The target is UPF0102 protein COT27_02620 from Candidatus Kuenenbacteria.

Target sequence: MQKKAKGDLGEKLAVEYLKRNKFKIIGNNFYSQFGEIDIIAFDKKTDETVFLEVKSRATNNFGYPEEAVNKAKLVKMYKTAQVYFDKYKLMHKYRFDCLAIELDFHERKARLRHYRGIVC

Starting binder, a 69-residue minibinder: RRRRNAAAGLSPDNPDYDEYEIPFILKPGRPNTLRIEALLRRGGSEEEFMDAMSDFRDEDVESITITPQ

The predicted pose of the binder on its target:
Amino acid sequence: MQKKAKGDLGEKLAVEYLKRNKFKIIGNNFYSQFGEIDIIAFDKKTDETVFLEVKSRATNNFGYPEEAVNKAKLVKMYKTAQVYFDKYKLMHKYRFDCLAIELDFHERKARLRHYRGIVC
Amino acid sequence: RRRRNAAAGLSPDNPDYDEYEIPFILKPGRPNTLRIEALLRRGGSEEEFMDAMSDFRDEDVESITITPQ
Repeated sequence: MQKKAKGDLGEKLAVEYLKRNKFKIIGNNFYSQFGEIDIIAFDKKTDETVFLEVKSRATNNFGYPEEAVNKAKLVKMYKTAQVYFDKYKLMHKYRFDCLAIELDFHERKARLRHYRGIVC
Repeated sequence: RRRRNAAAGLSPDNPDYDEYEIPFILKPGRPNTLRIEALLRRGGSEEEFMDAMSDFRDEDVESITITPQ
């Protein structure tokens, strides 16, 4: 069970990774009646708004963090993204990504996997 | 024709991701750092690490190193 709270290390790592990889952070923790989106960023390389799910977990002895992503979650993200576009009156190319982060406290390293273009 | 990253099939065995190792340094003496260190020394259960991680914050990290790509 993972708790998503402001200042979460996994989300901090995700934000720093995105900044270093030519993304502009637009917002964090966008909520709608359908669900939430962890990070909204703009990918300057592809000219896309990217809606990101961040999943983090200590070591893979307990399974991989991205295994928690499924079709139901993506449907909720899609609906929430439509709320975002309607609220800000945007018509823009977009995609959904997942950042899977394993925190290895023994080796003091995070292993980050960036899945681009998640579809149902 | 290749499948994209299907939401129901995300896995490290799928080659359609980019991977990065990001070293981090924990602030010594912080309560959450001490908890993690104790679990590492004595061996912690999945539940104990997950609990400690749920309280872990970016303020417990001294630095994060991301090598430019």

The structures here are predicted, and each reported effect is computed from the modeled interface rather than measured.

## Design 1: position 56

The first change is F to Q at position 56, a binder loop residue that only grazes the target's G7, D8 and L9. The thing to know about this change is that it leaves the predicted interaction about as it was. Q56 makes no lasting contact, which suggests the ring contributes little here. The starting binder remains the baseline.

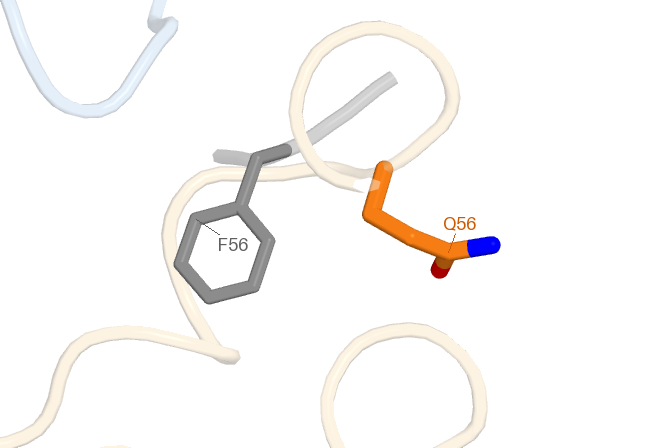
F to Q at position 56, with the old binder overlaid on the new pose, the old side chain gray and the new one orange; target residues are blue in close-ups, but none is near enough to draw here. Each close-up shows one of several predicted models, with close polar atoms joined by dashes; only those that persist from model to model count as bonds in the text.

## Design 2: positions 18 and 26

This design pairs D to E at position 18 with L to F at position 26, both in the binder's first strand. D18 has a backbone hydrogen bond to the target's H114 and a salt bridge to its R116, while L26 brushes target F105.

With these changes introduced, predicted affinity falls, and neither is kept. E18 preserves the old interactions and F26 rests against target L9 and F105, so the contacts don't explain the decline.

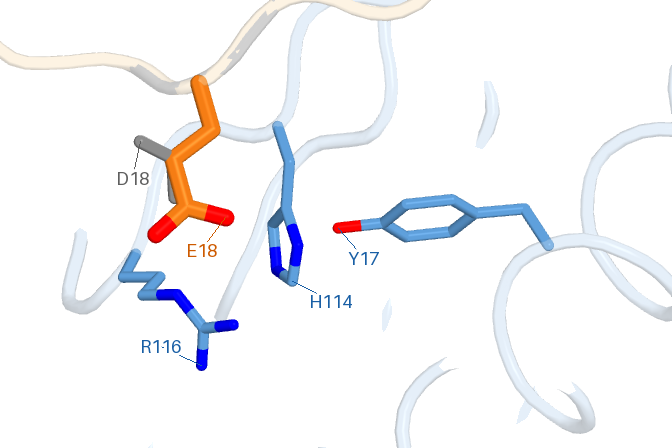
D to E at position 18, with target Y17, H114 and R116.

## Design 3: positions 11 and 21

Next come S to F at position 11 and E to K at position 21. Loop residue S11 hydrogen-bonds through its backbone to the target's Y115, and strand residue E21 forms salt bridges with target K109 and R111.

The prediction for the pair is affinity-neutral, so the baseline stands. F11 nestles against target C98, Y115 and I118, while K21 puts a positive charge beside R111. New packing may offset repulsion, or neither position may matter much.

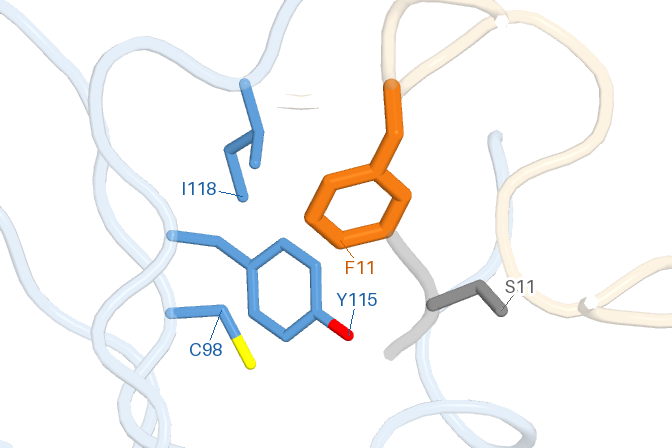
S to F at position 11, with target C98, Y115 and I118 and the old binder overlaid on the new pose.

## Design 4: positions 7 and 53

Here the changes are A to L at position 7 and M to D at position 53. Loop residue A7 touches the target's N70 and L74 and shares a backbone hydrogen bond with V119. M53, in the binder's second helix, leans on target L103.

In terms of predicted binding, this design is inferior to the baseline and is set aside. L7 extends to target V69 and K71 but gives up the backbone bond, and D53 has no stable contact. Aspartate is a poor partner for leucine, though either change could be responsible.

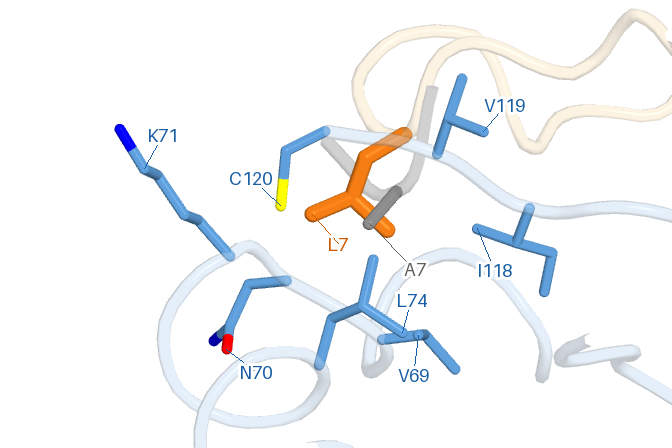
A to L at position 7, with target residues including V69, N70, K71, L74 and V119.

## Design 5: position 20

The change is Y to N at position 20, in the binder's first strand. Y20 lies against the target's Y17 and pairs its backbone with target L112.

Modeled alone, this change appears to impair binding severely, and it is dropped. The variant cannot be placed on the target with confidence, so there are no new contacts to read. Asparagine could make the same backbone bond, which points to the aromatic ring as a likely anchor.

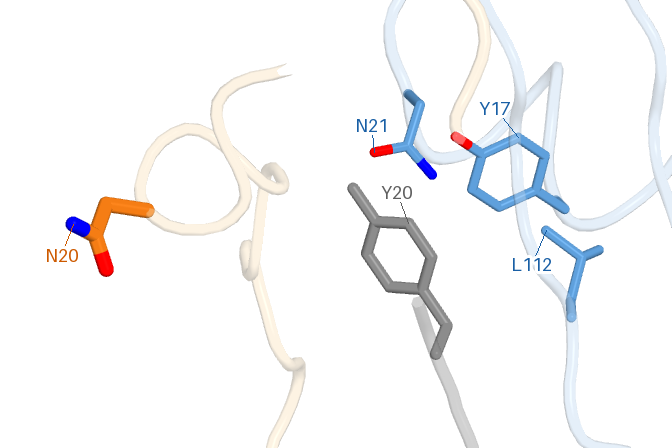
Y to N at position 20, with the variant overlaid on the earlier design's pose beside target Y17, N21 and L112.

## Design 6: position 17

Further back on that strand comes Y to N at position 17. The binder's Y17 sits against the target's R113 and Y115.

Versus the baseline, this design is predicted to bind about equally well, and it is not adopted. N17 touches target H114 and Y115 and hydrogen-bonds to the backbone of R116, while the binder's N5 loses its hold nearby. This site seems able to trade ring packing for polar contacts.

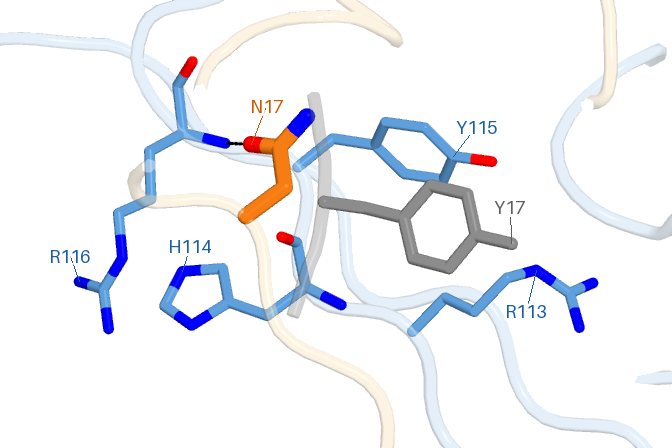
Y to N at position 17, with target R113, H114, Y115 and R116.

## Design 7: position 21

Now the change is E to Q at position 21, removing the charge that pairs with the target's K109 and R111. The thing to know is that it strengthens the predicted interaction, making this the new baseline.

Q21 only skims target K109, A110 and R111. Elsewhere, binder L26 meets target F105 and binder M50 meets target S56. The gain has no clear local cause, but the salt bridges look dispensable, consistent with lysine being tolerated here in design 3. Exposed charge pairs often gain little over contact with water.

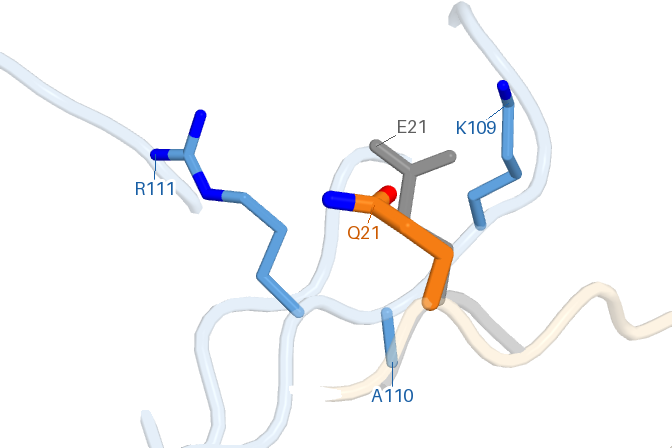
E to Q at position 21, with target K109, A110 and R111.

## Design 8: position 54

This design makes S to I at position 54, in the binder's second helix. S54 has only glancing contact with the target's K6, G7 and D8.

With isoleucine introduced, predicted affinity drops sharply, and serine stays. I54 finds no lasting partner, and binder L26, F49 and M50 lose contact with target F105, A58 and S56, respectively. A bulky, branched side chain may disturb how the helix sits.

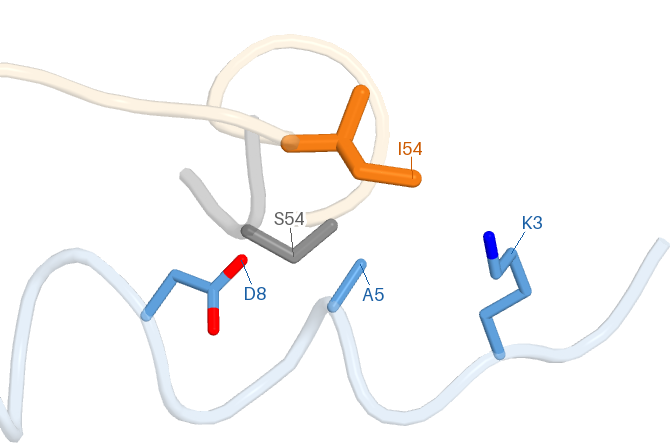
S to I at position 54, with target K3, A5 and D8 and the old binder overlaid on the new pose.

## Design 9: position 53

Next door is M to R at position 53. In this baseline, M53 is tucked against the target's L103 and F105.

The computed verdict is affinity-reducing, so methionine stays. R53 holds no stable contact, and binder F24 also comes away from L103. Together with the aspartate in design 4, this suggests the hydrophobic patch suits neither charge.

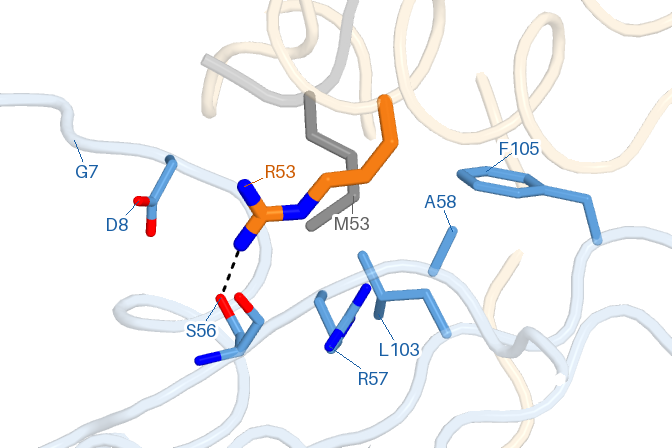
M to R at position 53, with target residues including R57, A58, L103 and F105.

## Design 10: positions 10 and 56

The changes are L to T at position 10 and F to M at position 56, both in binder loops. L10 rests among the target's E66, V69, C98, Y115 and I118, and F56 now touches target L9.

For predicted binding, this design is on par with the baseline, which stands. T10 hydrogen-bonds to the backbone of target R116, G117 and V119, while binder S11 and P12 lose contacts. M56 only brushes the target. The loop around position 10 appears to have a comparable alternative arrangement.

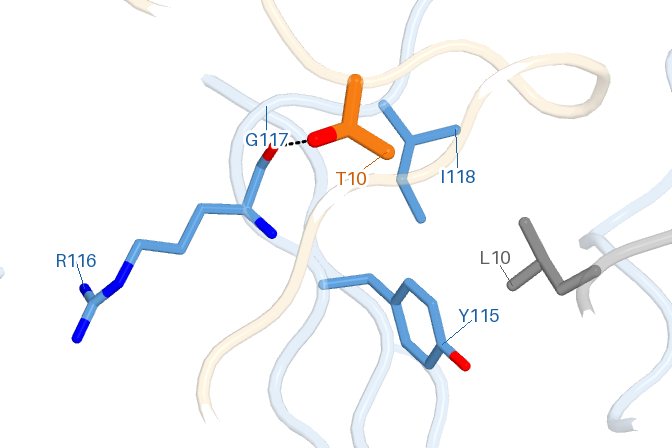
L to T at position 10, with target Y115, R116, G117 and I118 and the old binder overlaid on the new pose.

## Design 11: position 23

Here it is P to R at position 23, a first-strand residue in slight contact with the target's R108 and K109. In the model, the change appears to enhance binding, and it joins Q21 in the baseline.

R23 touches those residues just as lightly, but binder Y20 gains contact with target N21 and L112, and binder I22 with L13, while some other contacts lapse. Proline lacks a backbone NH and fits strands poorly, so the benefit may come from a more regular strand.

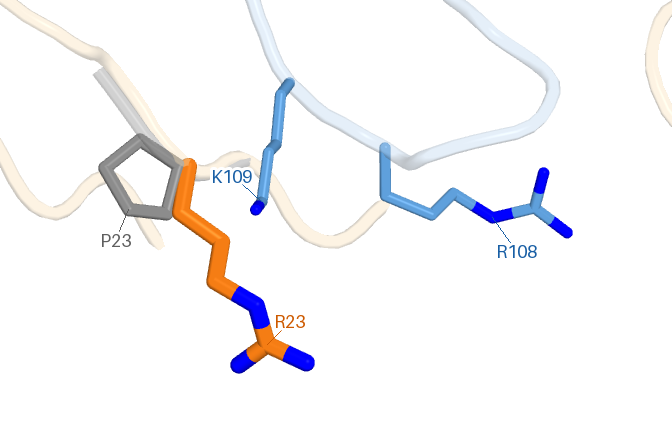
P to R at position 23, with target R108 and K109.

## Design 12: positions 11 and 56

This design combines S to D at position 11 with F to M at position 56. S11 hydrogen-bonds to the target's Y115. F56 now contacts target L9 and K12 and has a backbone bond to G7.

Against the baseline, predicted binding is about equal, and neither change is kept. D11 makes no lasting contact, M56 retains only L9, and binder N5 lets go again. These loop contacts seem readily exchanged for others, such as binder P15 against target Y115.

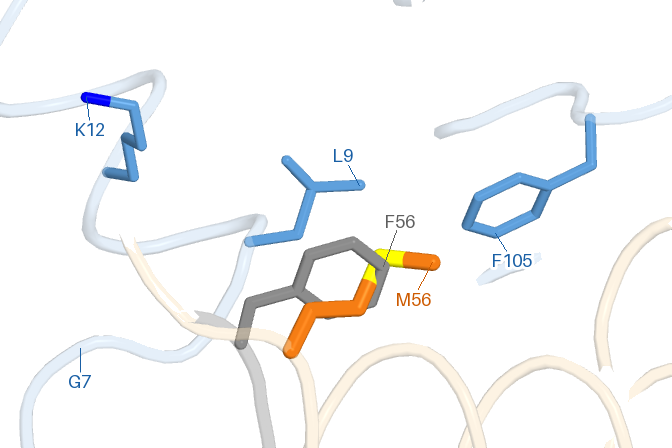
F to M at position 56, with target G7, L9, K12 and F105.

## Design 13: positions 14 and 25

The changes are N to L at position 14, in a binder loop, and I to E at position 25, in the first strand. Neither original residue has a consistent contact with the target.

What matters about this pair is that it strengthens the predicted interaction, and both changes enter the baseline. L14 settles against target A68 and Y115, neighboring P15 meets Y115 and I118, and E25 forms a salt bridge with target R108. Each new side chain suits its surroundings, but their shares of the gain cannot be separated.

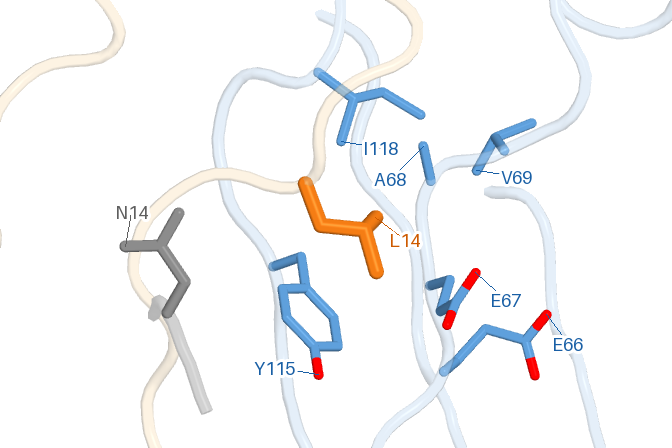
N to L at position 14, with target residues including A68, Y115 and I118 and the old binder overlaid on the new pose.

## Design 14: positions 55 and 57

Next are D to L at position 55 and R to F at position 57. These binder loop residues sit loosely by the target's G7 and K12, respectively.

With both introduced, predicted affinity falls, so they are discarded. L55 still only grazes G7, F57 reaches target L9, and binder L14 loses target Y115. Two more hydrophobic side chains may suit this loop poorly, though the contacts give no clear cause.

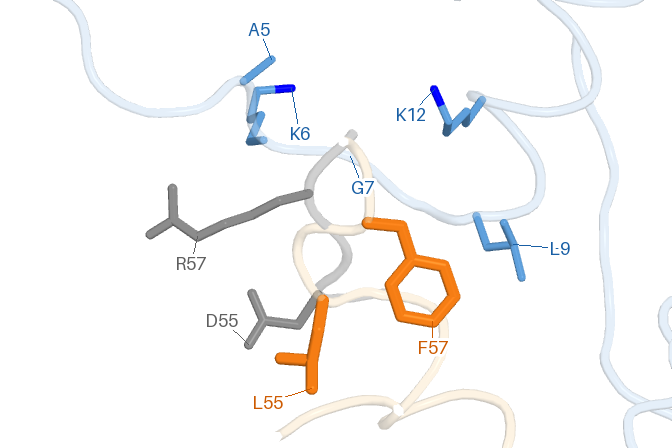
R to F at position 57 and D to L at position 55, with target A5, K6, G7, L9 and K12.

## Design 15: position 36

The change is I to L at position 36, where the binder's first helix meets the target's F105. The prediction reads affinity-reducing, and isoleucine stays.

L36 still touches F105, but binder L14 loses target A68 and Y115, and binder F56 loses target K12. Moving a side-chain branch may shift the binder's seating, though that link is uncertain.

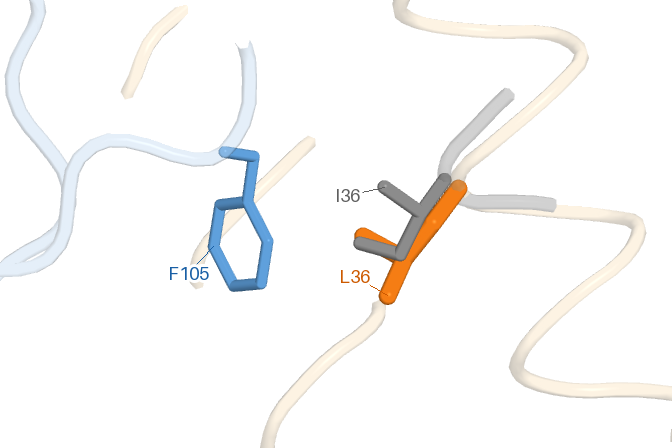
I to L at position 36, with target F105.

## Design 16: position 56

This design tries F to M at position 56 alone. F56 contacts the target's L9 and K12 and bonds through its backbone to G7.

In predicted binding, methionine leaves the binder on par with the baseline, which stands. M56 retains L9, while binder D58 and I64 pick up packing against K12. As with glutamine earlier, the ring seems replaceable.

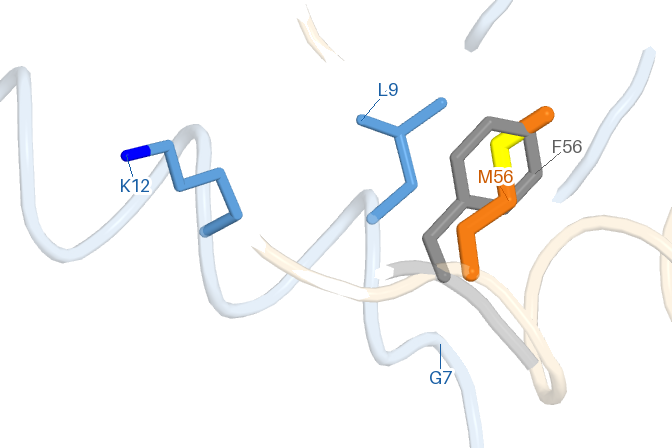
F to M at position 56, with target G7, L9 and K12.

## What the target wants

The best design is design 13, which carries L14, Q21, R23 and E25 and is predicted to bind far better than the start, with a confidently modeled interface.

Final sequence: RRRRNAAAGLSPDLPDYDEYQIRFELKPGRPNTLRIEALLRRGGSEEEFMDAMSDFRDEDVESITITPQ

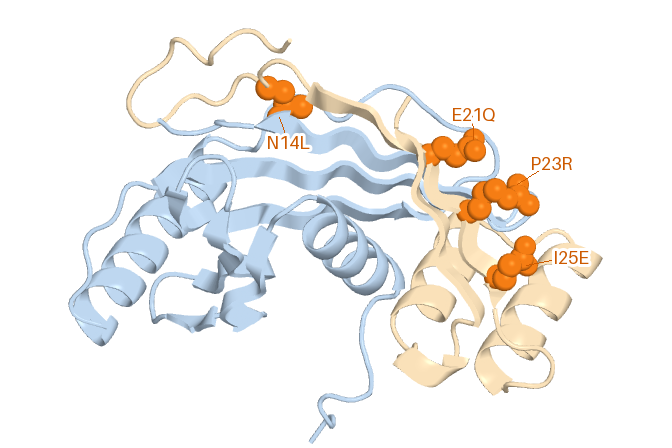
The final complex, with the target pale blue, the binder pale orange and side chains that differ from the start as orange spheres.

The predictions favor a binder strand that pairs with the target's R108 to H114 through the backbones of positions 18, 20, 22 and 24. Along it, they favor an aromatic residue at 20 against target Y17, neutral glutamine at 21, and arginine over proline at 23. Binder I22 and F24 add hydrophobic packing on target L13, though neither was varied.

Around target L103 and F105, the models favor nonpolar side chains, with methionine at binder position 53 and isoleucine at 36. Leucine at 14 near target Y115 and glutamate at 25 near target R108 are favored as a pair. Binder positions 10, 11, 17 and 56 look more forgiving.

The predictions argue most strongly against replacing the ring at 20 with a small polar group or swapping the small serine at 54 for isoleucine. They also disfavor charge at 53 and making both 55 and 57 hydrophobic.